# Fitting a minibinder to ribosomal-protein-alanine N-acetyltransferase

The surface covered by this 70-residue helical minibinder runs from a helix and its adjoining loops, across strands rich in acidic side chains, to a stretch bearing arginine and lysine. It belongs to ribosomal-protein-alanine N-acetyltransferase from Eubacteriales, and the sequence shown may be one domain of the protein.

Target sequence: MDQNSTGPEYEIRRMRAEDLPSVSALEKTCFTEPWSDATLRSILESRLDTLWVLLSPCTGTDPDSAADGRIGDASDNAPAPQIIGYLNYREIAGEGELDRVCVLPEYRGQRLGEKLLVVMLEYAKDRGVGDITLEVRAGNEPAKGLYEKYGFRTEGVRKNYYTHPTEDALIMWKHE

Starting binder: MTEEELDYAVEIVRGLSERAYGGKNAREVTDEMLREVLDGMGIEDEEDREELLEIMREVNEEVRREFEAQ

Predicted starting complex, target first:
């Protein structure tokens, strides 16, 4: 897979403390029951959790009408990229858990959630974690299909586990 | 221990328990797992560790009973 293509490049990196306000905003956008700022801080400080953020491409450098004079243009110091998604992965007792993943709605349809998932799976593999679990709404066919593509299988169903609306959860596992 | 530490520990154990009792091959949530959670959180004070461990055990039992009642 060529992650250094010439098209727009969405960077994925480990979350830093300065990202906390942006991730807090994503929580409120992506989830009906967002984690509190205090919970997010605890997660960031924990050795159990690993978080990655997904960054928009830098887009603040349009050439002006003098096209050939762009070198040394102040626009080379474009504003910092926007955090548009993130993933939280947790390890307990040698097992991995995918606890959160989201991408802002306006950025969906570009397989960015898949890119985050692949980063997590490579990290887990490098750490020797062979078993990874997650929960997903039973009706979320796109997410279920994505997880199945990467070797997750449904191993349990929790009736009426989710609310707003009431919905079953699938408990999915990937075993190596 | 802080309220933040308590909230985080409860969140972790509830999720851990739900996944442990909710799978096709249900398994126990052991004291060893709970101590690993405390280690990962960086809780070193023995009094805090024992207090959080007891709370985590209670959360685990609550979740287990909820699944058994179904």

Every structure and outcome here reflects how a prediction model sees the interface, not a laboratory measurement. Each step alters the incumbent, the best design so far, and is judged against it.

## The contact faces of helices 1 and 2

The first step pairs E18->Q with G40->V, and predicted affinity falls sharply. In the incumbent, binder E18 rests against target Y161, near the similarly charged E135, while binder G40 forms a backbone-to-backbone hydrogen bond with target R47. The variant cannot be placed reliably, so its contacts are unknown. Valine may crowd a close backbone approach, but the two substitutions cannot be separated.

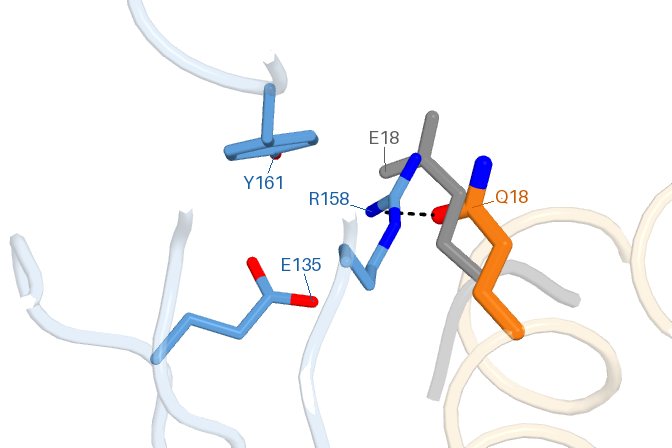
E18->Q is shown with the old side chain in gray, the new one in orange, and target E135, R158 and Y161 in blue. Throughout, dashed lines are the polar contacts of just the one model drawn; the description keeps to bonds found in a majority of the models.

Combining I12->Y and R19->Y is predicted to destabilize the complex severely. Binder I12 originally lies against target R90, and binder R19 forms salt bridges with target E97, D99 and E135. Again, no dependable binding arrangement emerges. The tyrosines add rigid bulk and remove a positive charge, and either effect could be responsible.

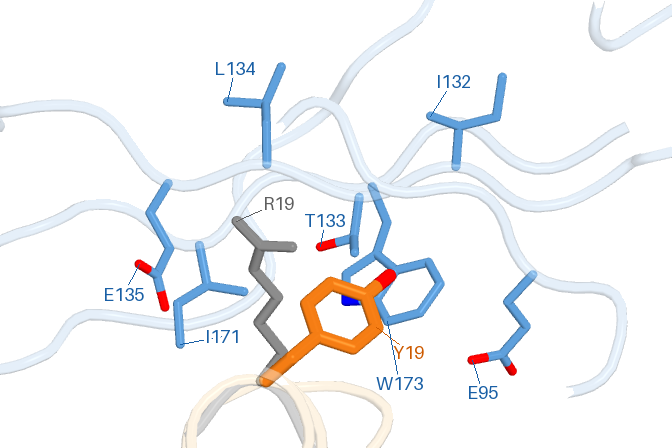
R19->Y, with the variant laid onto the earlier pose, appears among target residues including E95, T133, E135 and W173.

With E36->K alone, predicted affinity falls. The glutamate, on helix 2, sits against target I92 and hydrogen-bonds to the backbone of target A93. Lysine finds no lasting partner, and the binder adopts a different pose. Because a lysine side chain cannot accept a hydrogen bond as a carboxylate does, the glutamate plausibly helps position this helix.

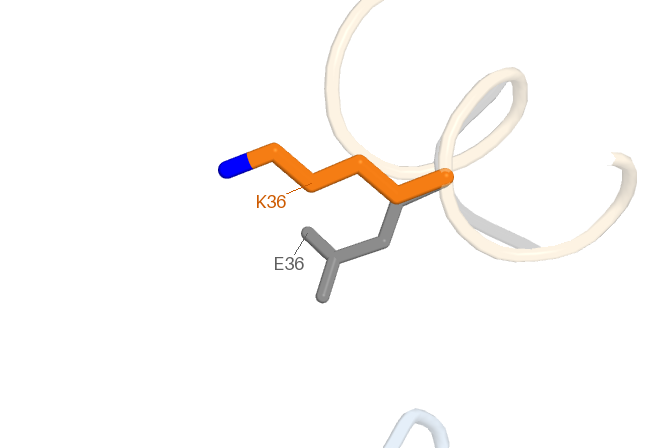
E36->K is shown with the old binder laid onto the new pose and no target residue near enough to draw.

## Around the central patch

F67->E, on helix 3, leaves predicted affinity about level. Both side chains lie against target R158, and glutamate adds a salt bridge to it. Elsewhere, binder R19 loses its bridge to target D99, which may offset the gain. The incumbent keeps F67.

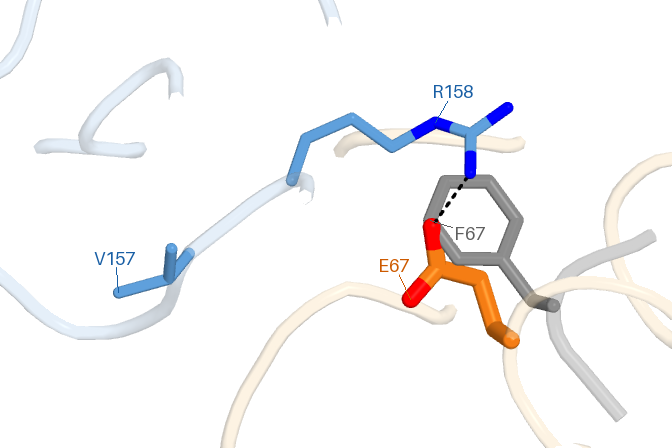
F67->E appears beside target V157 and R158.

Predicted affinity falls steeply when E36->V is joined by G40->P. The model offers no trustworthy placement, leaving only chemical inference. Valine cannot reproduce the glutamate's hydrogen bond to target A93. Proline restricts the backbone and lacks an amide hydrogen, which could disturb the bond that glycine makes with target R47.

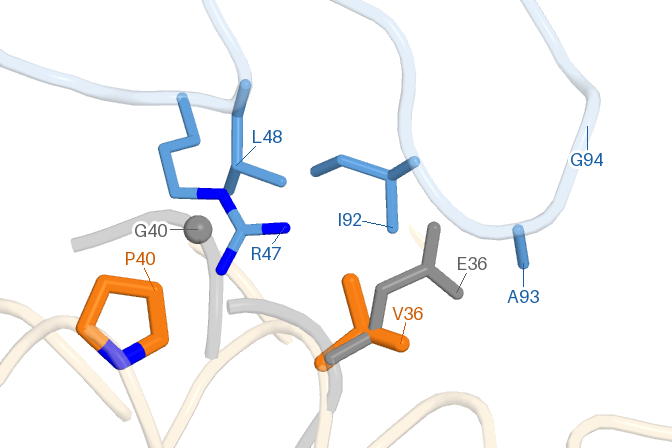
E36->V and G40->P are drawn with target R47, L48, I92, A93 and G94.

Y21->W makes no appreciable difference to predicted affinity. Neither ring engages the target consistently, which fits that result. Binder E18 is no longer close to the like charge of target E135, but without evident benefit, and the starting design remains the incumbent.

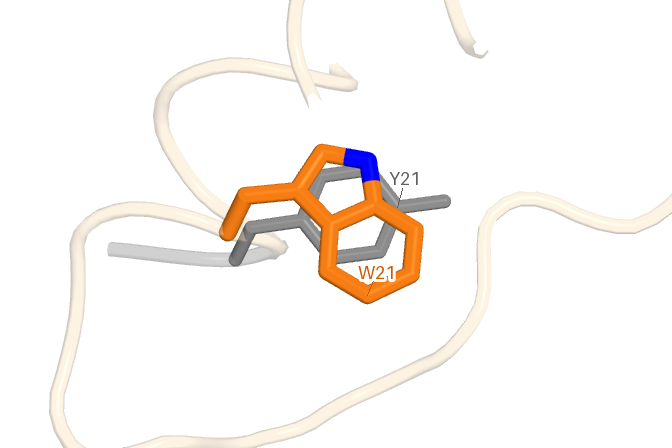
Y21->W is shown with no target residue within drawing distance.

## Along helix 1

R19->H is predicted to stabilize the complex, and it is carried forward. Histidine preserves the contacts with target E97, T133 and E135, trading arginine's salt bridges for hydrogen bonds to E97 and E135. Elsewhere, the backbones of binder G22 and K24 gain hydrogen bonds to target G156 and E155, respectively, and binder F67 reaches target I171. The shorter side chain may let neighboring parts of the binder settle closer. An acidic patch, then, does not always favor the most positive residue.

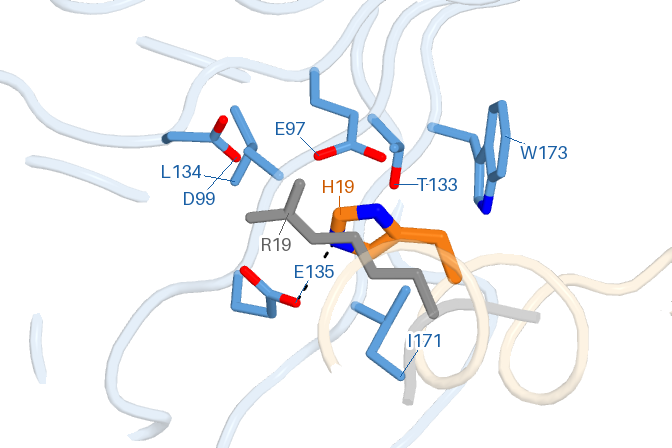
R19->H is surrounded by target residues including E97, D99, T133 and E135.

Together, Y8->A and E66->D leave the predicted stability of the complex essentially unchanged, and neither is kept. Binder Y8 covers target S42, I43 and S46 and hydrogen-bonds to S46 and D49, whereas alanine only grazes S42. Binder D66 retains the salt bridge to target R158 and also nestles against it. Binder I12 gains contact with target L48, and binder R14 is no longer near the like charge of target R158. These shifts may compensate for the missing ring.

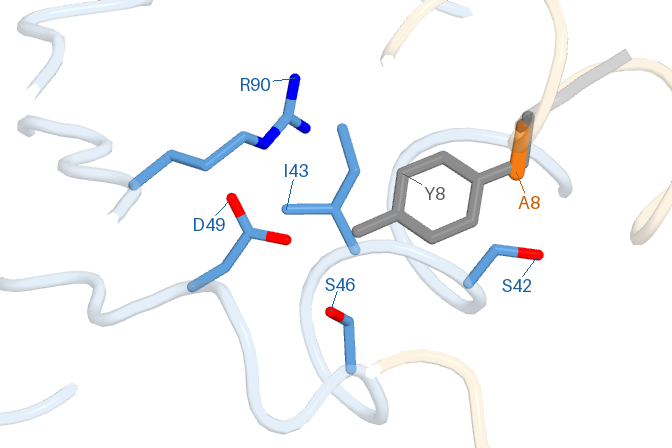
Y8->A is shown facing target S42, I43, S46, D49 and R90.

After E18->Y, predicted affinity falls. In this incumbent, binder E18 touches target Y161 and forms a salt bridge with target R158. Tyrosine still meets R158 but cannot pair with its charge, and binder E66 and F67 lose their own contacts with that arginine. Binder Y8 also exchanges a hydrogen bond to target S46 for one to target R90. The glutamate may help organize the group around target R158.

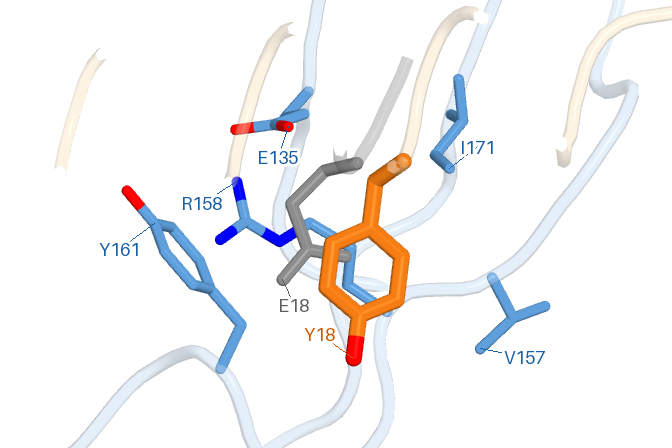
E18->Y appears with target E135, V157, R158, Y161 and I171.

The pair H19->R and V37->A is predicted to destabilize the complex. Arginine recovers its salt bridges to target E97, D99 and E135, while binder I12 loses contact with target R90. On helix 2, valine's contact with target I92 gives way to alanine's faint brush with target L48 and I92. The earlier comparison at position 19 suggests that arginine bears some of the cost, though alanine's share is unknown.

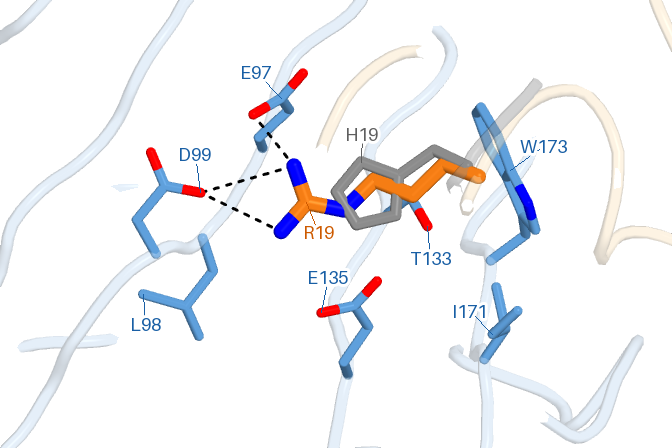
H19->R is drawn among target residues including E97, D99, T133 and E135.

When E11->M accompanies G15->R, predicted affinity rises, and both enter the incumbent. Binder position 11 gives up a salt bridge with target R90 for methionine's packing against target T39 and I43. Binder G15 scarcely reaches target E97, but arginine bridges to target D99 and E135 and hydrogen-bonds to the D99 backbone, despite approaching the positive target R90. Both the nonpolar packing and the new charge pairs could contribute, and this step isolates neither.

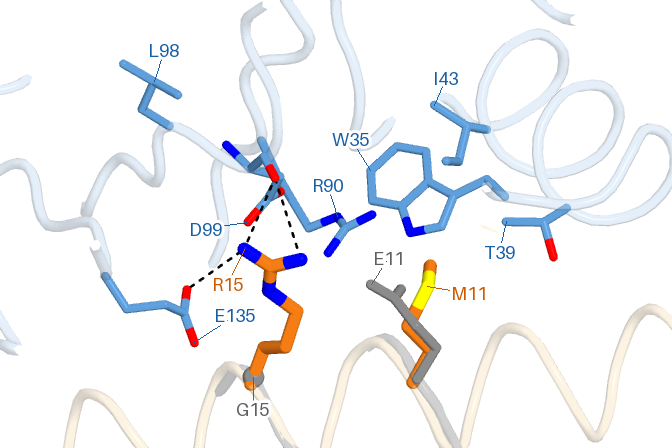
G15->R and E11->M are shown with target residues including T39, I43, R90, D99 and E135.

Y8->F with V10->R is predicted to stabilize the complex, giving a new incumbent. Phenylalanine stays against target S42, I43 and S46 but lacks tyrosine's hydrogen bonds. Binder position 10 has no persistent target partner before or after. Some packing also disappears: binder M11 with target I43, binder V37 with target L48, and binder E66 with target R158. The contacts do not explain this gain.

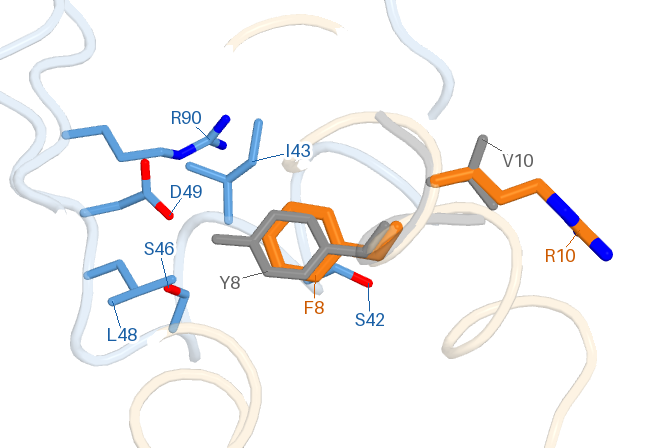
Y8->F and V10->R appear with target S42, I43, S46, L48, D49 and R90.

## Backbone contacts and loops

Predicted affinity holds roughly steady with G22->A, so glycine stays. Its backbone hydrogen bond to target G156 is replaced by alanine's contact with target I171. Binder H19 also meets that isoleucine, while binder F67 loses it and binder K24 loses a backbone hydrogen bond to target E155. The added methyl group seems to redistribute contacts without a net gain.

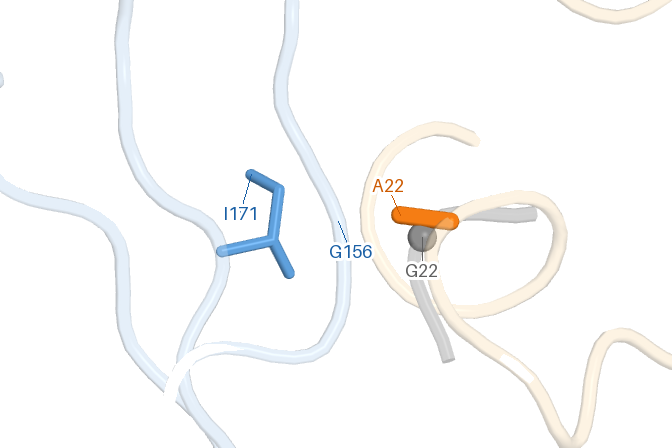
G22->A is drawn beside target G156 and I171.

Introducing V37->A and D39->S makes predicted affinity fall. Serine preserves the backbone hydrogen bond to target R47, but alanine again only skims target L48 and I92, where valine rests on I92. Binder E36 also loses contact with target I92, binder I12 parts from target R90, and binder R15 approaches that arginine's like charge. Both steps containing V37->A fare worse, suggesting that nonpolar bulk matters here, although it is never tested alone.

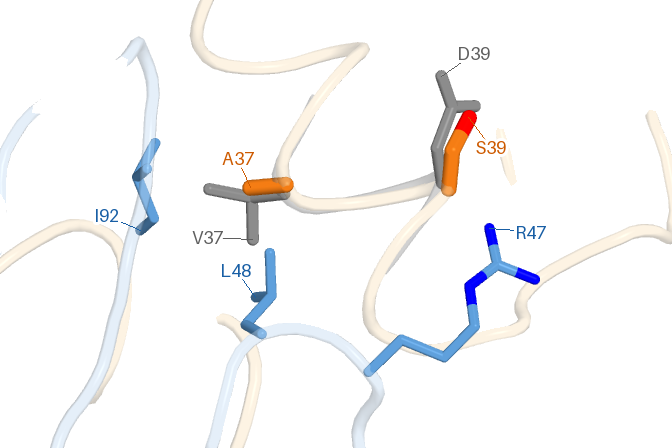
V37->A and D39->S are shown near target R47, L48 and I92.

R27->T plus Q70->R is predicted to destabilize the complex. Threonine forfeits the salt bridge to target E95 and finds no steady replacement. Binder Q70 hydrogen-bonds to target R158 and the backbones of target V157 and K159, whereas arginine makes only glancing contact with V157, perhaps repelled by the basic residues beside it. Binder F67 also leaves target I171. Either substitution could account for the decline.

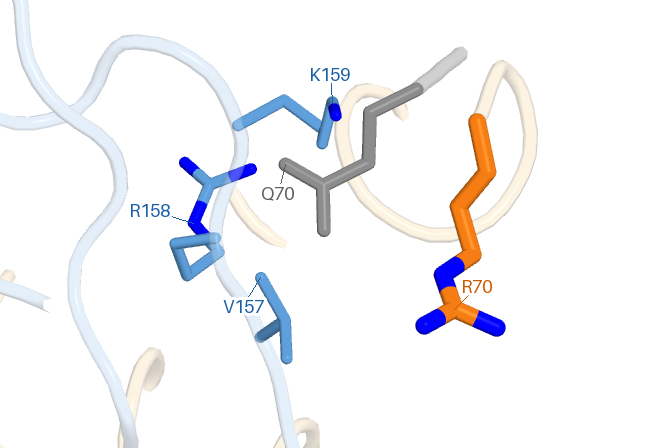
Q70->R appears alongside target V157, R158 and K159.

## The interface as a whole

The best design carries Y8->F, V10->R, E11->M, G15->R and R19->H, and its predicted affinity is far above that of the starting binder.

Final binder: MTEEELDFARMIVRRLSEHAYGGKNAREVTDEMLREVLDGMGIEDEEDREELLEIMREVNEEVRREFEAQ

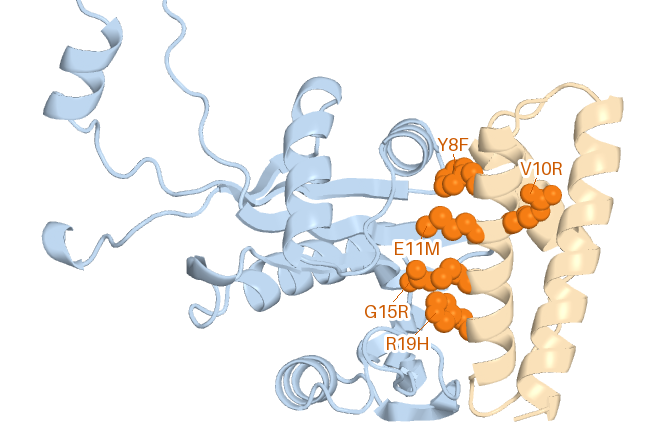
The whole final complex shows the target in pale blue, the binder in pale orange, and side chains that differ from the start as orange spheres.

At the target's acidic strands, the predictions favor a compact histidine at binder position 19, with an arginine at 15 reaching target D99 and E135. Toward the target's helix, the favored design places nonpolar side chains at binder positions 8 and 11. The choices at 8, 11 and 15 come only from paired substitutions, and position 8 also tolerates alanine in one pairing.

Around target I92 and A93, the predictions favor a hydrogen-bond acceptor at binder position 36 and probably valine-sized bulk at 37. Near target R158, they favor an acid at binder position 18. More tentatively, they support a neutral hydrogen-bonding side chain at 70, a positive charge at 27 for target E95, and glycine at 40 beside target R47.

The clearest things to avoid in the binder are lysine at 36 and tyrosine at 18. Paired steps also warn against valine or proline at 40, alanine at 37, and tyrosines together at 12 and 19. An added salt bridge does not by itself ensure higher predicted affinity, so each should be weighed against the contacts lost elsewhere.